The target was a hemerythrin-like domain-containing protein from Nitrospira, possibly a single domain of the full protein.

Target sequence: MFKGLCGLSSGVQGQGQWISHGRIQLSEQKTITAYYEQDHDRLDELFKTFHTIKRSDFAKAKEAFKEFKIGLQRHIVWEEELLFPIWEEKTGMVEDGPTPMMRHEHSQIKQLLDAIHQKVEGQNLETDQDEQALLQLLSSHNRKEERALYPAIDNVISADERVKVFSDMNSIPEDRYNACCSDH

Starting design, a 63-residue minibinder: SLDEDLAWLLRKYDKLREIFRELRKSGGKGMSPEEKEELKDRFFETMEQIVEANQARQKARRQ

This is the structural model for those sequences.
């Protein structure tokens, strides 16, 4: 079992195939849509746990939120560095397609994540308004991806290209999405 | 073939470009945030419809 280097506990692994369920042979049967929807569901459960227990067990709530934040940041890095460029290359839709809109929403999501993170680090439980704003944004954002963008990406890639995407996801170093390990 | 499927998709995506041009024109003045969001919803609904049409096309071709 591996833990985050900056004191964060999470599913972040520092070795080879560090998402064990994401091993290439399993992902050969999954579409982009299926895999990324499952990741959305995992993240939704983490955030629900944070919200549900933050006043009864703050230590566990804080761990759920940190895992949520790292996981969502990783999910966004996968999209912006791997999925969106493939869509743009295959279709030629760079500035006139869905991906600039989704990148903008990612920026809004990151701002809300940071606002909640600062409160959680200060043991401030007054996060309900920020949480509601984040949930509303994520619900709309994830629906667009699940119903439209992920299937559209699946429609423009081959099975071999999809295998490469999952391999590249496994190769992204942790410091790309974990603030404790980056210069930011 | 994948090339034929991509060509078909690109022809359908011209509709998305039309909606996007409307979004770009409205991004400066005269459109409320709610109206901009509605156009974004229409963009993604149209994209979803194209995805569904492609899936139906592929299913018919496999049969």
């Amino acid at each position: 079992m591996f833990k985050g280097l900056c004191g964060l506990s999470s599913g972040v692994q520092g070795q080879g195939q560090w998402i064990s369920h994401g091993r290439i042979q399993l992902s050969e049967q999954k579409t982009i849509t299926a895999y990324y929807e499952q990741d959305h569901d995992r993240l939704d459960e983490l955030f629900k746990t944070f919200h549900t227990i933050k006043r009864s067990d703050f230590a566990k709530a804080k761990e759920a939120f940190k895992e949520f934040k790292i996981g969502l940041q990783r999910h966004i890095v996968w999209e912006e560095e791997l999925l969106f460029p493939i869509w743009e290359e295959k279709t030629g839709m760079v500035e006139d397609g869905p991906t600039p809109m989704m990148r903008h929403e990612h920026s809004q999501i990151k701002q809300l994540l940071d606002a909640i993170h600062q409160k959680v680090e200060g043991q401030n439980l007054e996060t309900d308004q920020d949480e509601q704003a984040l949930l509303q944004l994520l619900s709309s954002h994830n629906r667009k991806e699940e119903r439209a963008l992920y299937p559209a990406i699946d429609n423009v890639i081959s099975a071999d290209e999809r295998v490469k995407v999952f391999s590249d996801m496994n190769s992204i170093p942790e410091d790309r999405y974990n603030a404790c390990c980056s210069d930011h | 073939s994948l090339d034929e499927d991509l060509a078909w998709l690109l022809r359908k995506y011209d509709k998305l470009r039309e909606i996007f041009r409307e979004l770009r024109k409205s991004g400066g003045k005269g459109m409320s945030p709610e109206e901009k969001e509605e156009l974004k919803d229409r963009f993604f609904e149209t994209m979803e419809q194209i995805v569904e049409a492609n899936q139906a096309r592929q299913k018919a071709r496999r049969q």

The site combined a largely nonpolar helical surface (target W87, P98, M101, M102, A148, L149, P151 and A152) with a loop carrying M93, E95, D96 and G97. Target K144, R147 and N155 added polar groups. The binder's first helix lay against the loop and reached toward N155, while its second covered the helical surface. All structures and binding effects here were model predictions, and experiments might show something different.

## Mutant 1: F44->L

Binder F44, on the second helix, rested against target P98, M101, M102 and K144. The swap to leucine was predicted to be strongly deleterious. L44 reached only M101 and K144, and binder K40 lost its salt bridge to target E105. The smaller side chain probably could not span the surface that the ring had covered.

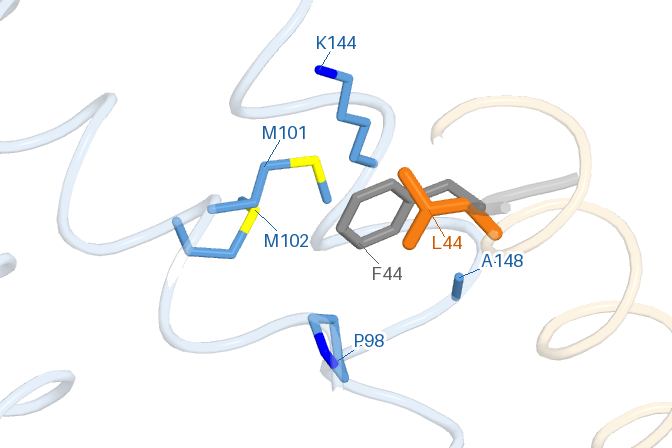
F44->L near target P98, M101, M102, K144 and A148, with the old side chain gray, the new one orange and target residues blue. Only one of the repeated predictions is pictured each time, with dashes for its possible hydrogen bonds; some don't hold up in repeat predictions, and the text doesn't count them.

## Mutant 2: F44->D

The same phenylalanine, with its contacts to target P98, M101, M102 and K144, was exchanged for aspartate. The prediction was deleterious. The binder settled in a different position, where D44 formed a salt bridge with target K144 but sat close to the like-charged E105. The ion pair apparently could not make up for the lost nonpolar contacts.

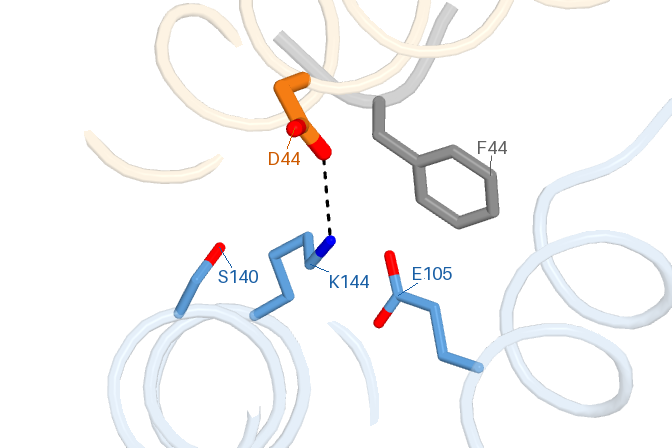
F44->D with target E105, S140 and K144, the old binder overlaid on the new pose.

## Mutant 3: F43->W

Binder F43 lay against target G97, P98 and M101, where the loop met a helix. Tryptophan here was predicted to be deleterious. W43 kept P98 and M101 but lost G97, and contacts were rearranged at binder R17, F20 and K40. The larger ring may have fitted poorly so near the target backbone.

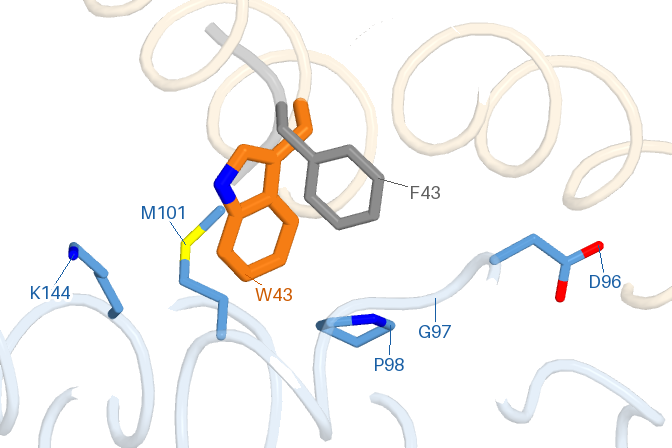
F43->W beside target D96, G97, P98, M101 and K144.

## Mutant 4: K25->R

Binder K25, on the first helix, had no consistent contact with the target. Arginine was predicted to be neutral, and the starting design remained the current lead. R25 also stayed clear of the target and kept the positive charge, which likely explained the indifference.

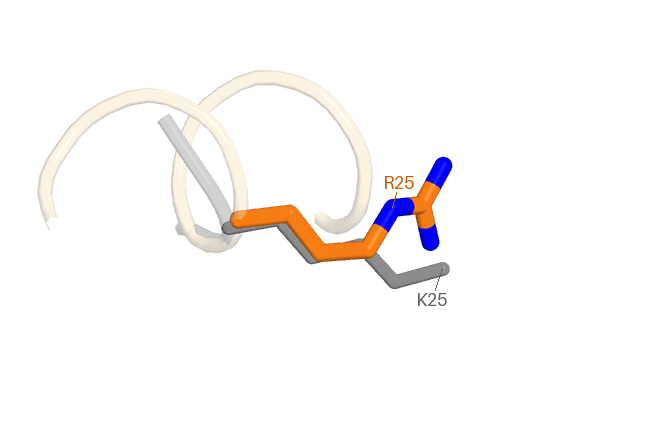
K25->R, with no target residue near enough to draw.

## Mutant 5: F44->W

This swap put a larger aromatic ring in place of binder F44, which touched target P98, M101, M102 and K144. It was predicted to be beneficial, and the mutant became the current lead. W44 retained all those partners and added target A148. Binder F20 also gained target M101, while binder K40 lost both M101 and its salt bridge to E105. The broad indole probably covered more of the nonpolar patch, including the hydrocarbon stem of target K144.

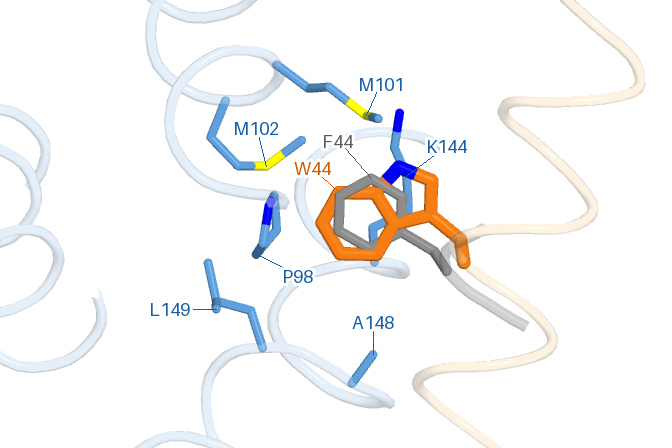
F44->W among target P98, M101, M102, K144, A148 and L149.

## Mutant 6: F20->L

In the current lead, now carrying W44, binder F20 touched target E95, D96 and M101. Leucine gave a neutral prediction and was not kept. L20 contacted target D96 and G97, and binder R17 lost a hydrogen bond to the backbone of target T91. A nonpolar side chain without a ring seemed sufficient beside this loop.

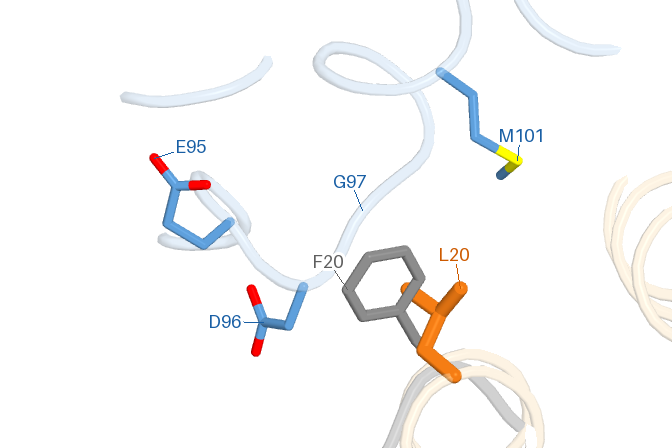
F20->L alongside target E95, D96, G97 and M101.

## Mutant 7: L9->I

Binder L9, early in the first helix, leaned on target N155. Its isomer isoleucine was predicted to be deleterious. I9 kept N155 and added target V156, so the contacts did not explain the result. Branching close to the backbone makes isoleucine less suited to helices, which may have contributed.

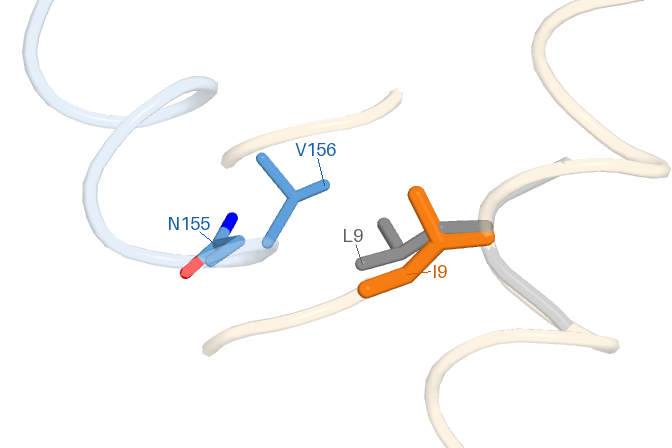
L9->I next to target N155 and V156.

## Mutant 8: R62->N

Binder R62 sat in the C-terminal tail without a lasting target partner. The predicted effect of asparagine was neutral, leaving the current lead in place. N62 found no partner either, suggesting that the charge here mattered little.

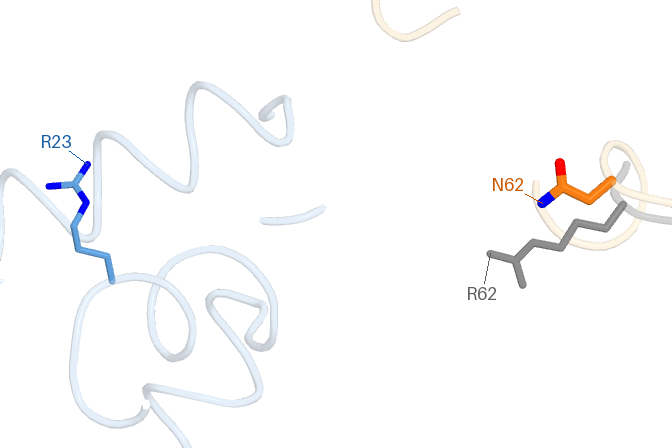
R62->N, with target R23 drawn.

## Mutant 9: W44->Q

Binder W44 covered target P98, M101, M102, K144 and A148. Replacing it with glutamine was predicted to be severely deleterious. The binder could no longer be placed reliably, so no new contacts could be assigned. Together with leucine and aspartate, this suggested that the patch needed a large aromatic face.

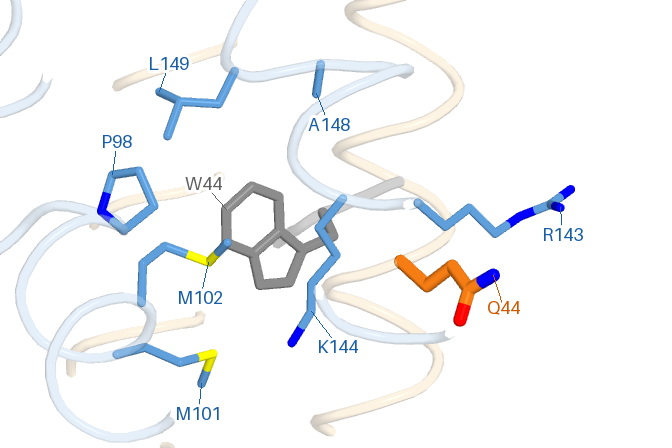
W44->Q with target P98, M101, M102, R143, K144, A148 and L149.

## Mutant 10: R17->Y

Binder R17 formed a salt bridge with target D96, hydrogen-bonded to the backbone of T91 and lay along M93. The tyrosine swap came out as deleterious in the prediction. Y17 merely touched D96, and binder R24 took up a salt bridge to that aspartate. Arginine probably suited the loop because its stem could meet the methionine while its charged tip reached polar partners.

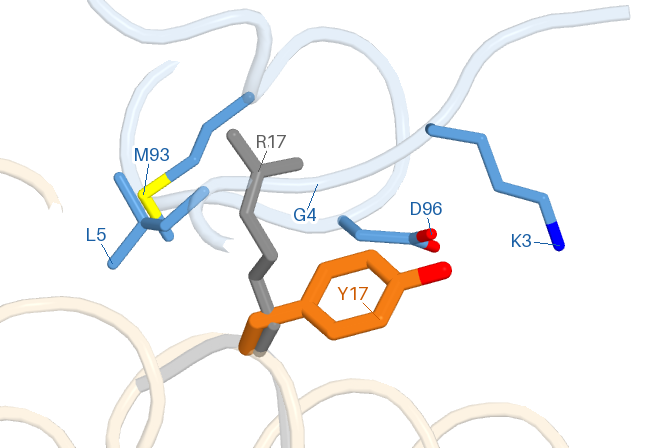
R17->Y with target K3, G4, L5, M93 and D96, the old binder overlaid on the new pose.

## Mutant 11: R62->Y

Binder R62, the tail residue with no regular target contact, was swapped for tyrosine. This was predicted to be neutral and was not carried forward. Like asparagine, the ring made no persistent contact, so the position appeared to lie outside the interface.

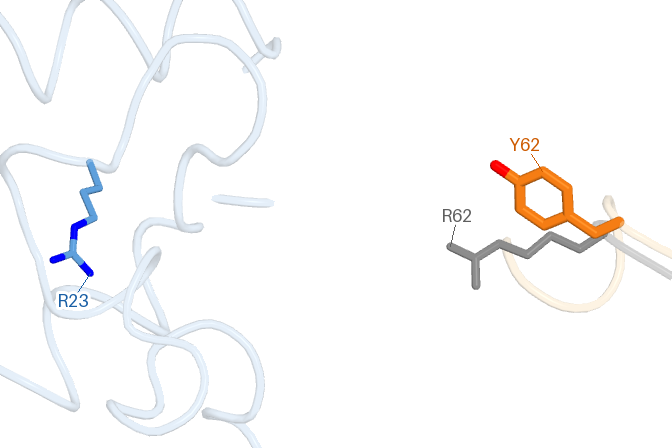
R62->Y, shown with target R23.

## Mutant 12: Y13->W

Binder Y13 nestled against target W87, T91 and M93. For tryptophan, the predicted effect was deleterious. W13 kept those contacts and added target A152, while binder L2 reached target I157. The added contacts offered no explanation, though the bulkier ring may have been harder to accommodate.

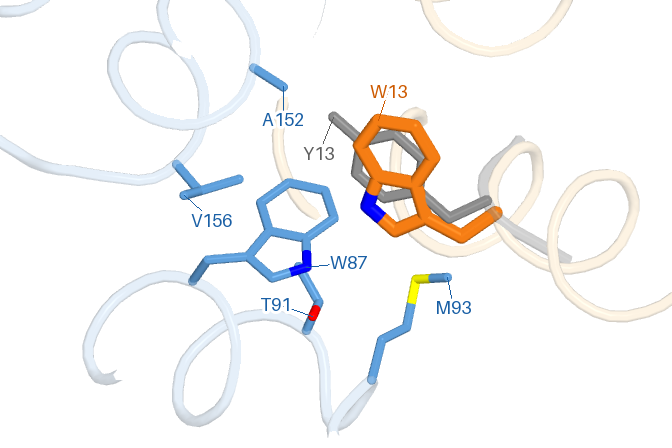
Y13->W among target W87, T91, M93, A152 and V156.

## Mutant 13: N54->L

Binder N54, late in the second helix, was hydrogen-bonded to target N155. Leucine, similar in size but nonpolar, was predicted to be deleterious. L54 still touched N155 but could not form the hydrogen bond, probably leaving the target amide less well satisfied.

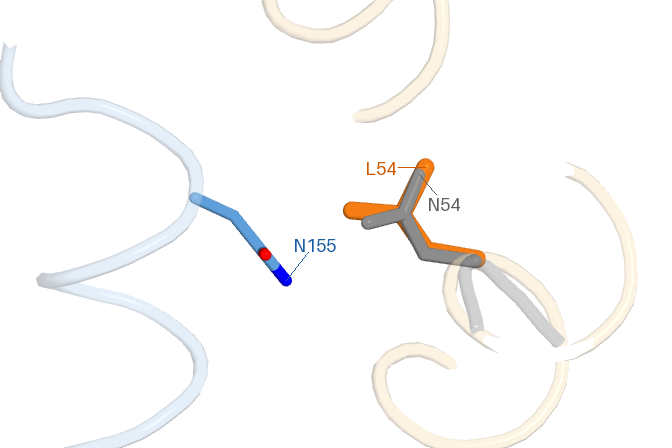
N54->L facing target N155.

## Mutant 14: Y13->L

Here leucine replaced binder Y13, the ring against target W87, T91 and M93. A deleterious effect was predicted. L13 touched the same residues, but binder L9 lost target N155. Since both larger and smaller replacements fared worse, tyrosine's shape or hydroxyl may have suited this spot.

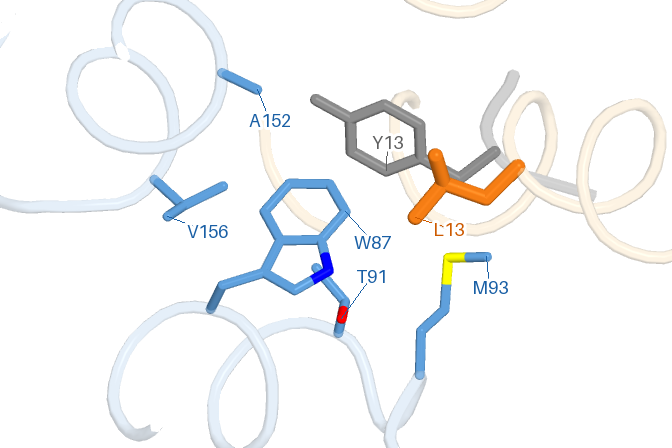
Y13->L with target W87, T91, M93, A152 and V156.

## Mutant 15: R42->S

Binder R42, on the second helix, made no sustained contact with the target. Serine was predicted to be beneficial, and this mutant became the current lead. S42 did not engage the target either, but the binder moved. Binder R17 and R21 gained contact with target D96, R21 also forming a salt bridge. Binder L9, L10 and Y13 lost target N155, T91 and W87, respectively. The effect was presumably indirect, and the contacts did not show how serine caused it.

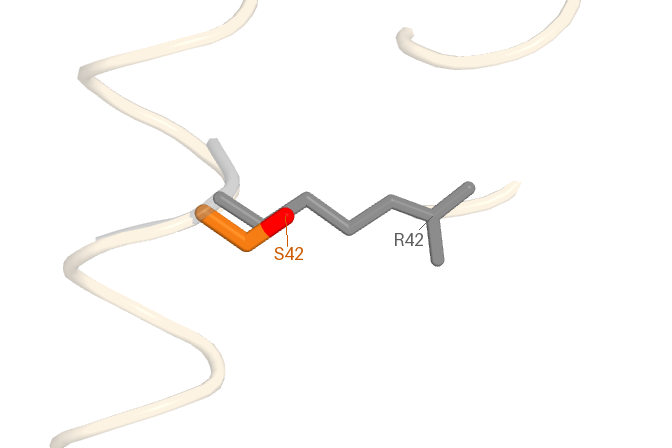
R42->S, with no target residue close enough to show.

## The resulting design

The best design overall carried R42->S + F44->W. It was predicted to improve on the start, and its interface was modelled with confidence.

Final sequence: SLDEDLAWLLRKYDKLREIFRELRKSGGKGMSPEEKEELKDSFWETMEQIVEANQARQKARRQ

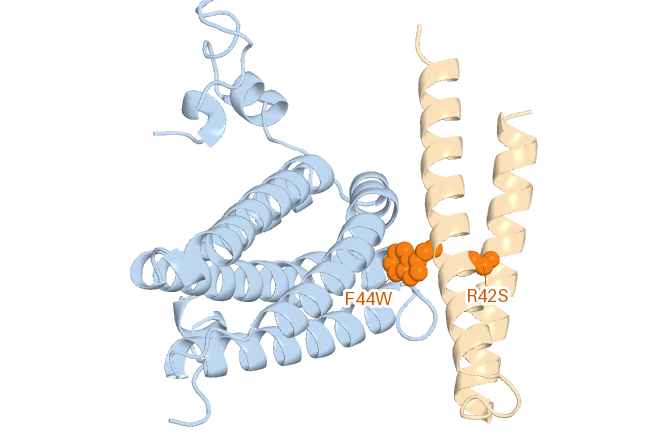
The final complex, with the target pale blue, the binder pale orange and side chains that differ from the start as orange spheres.

## What the target wanted

The predictions favored a large aromatic at binder position 44, with tryptophan the best tried, covering target P98, M101, M102, K144 and A148. Beside it, phenylalanine was preferred to tryptophan at binder position 43. Binder M47 and V51 extended the nonpolar face across target W87, A148, L149 and P151, and binder E48 paired with target R147, though none of these three was varied.

Along the loop, the predictions favored binder Y13 against target M93 and binder R17 against D96. Binder R21 also paired with D96, and binder R24 hydrogen-bonded to the backbone of target E95. Binder position 20 accepted phenylalanine or leucine. Away from the interface, binder positions 25 and 62 tolerated the swaps tried, and serine was favored over arginine at 42.

The predictions argued against smaller or polar side chains at binder position 44, tryptophan at 43, tryptophan or leucine at 13, and tyrosine at 17. They also disfavored isoleucine at 9 and leucine at 54, although both were tested before the binder moved away from target N155. Added contacts alone did not guarantee better predicted binding.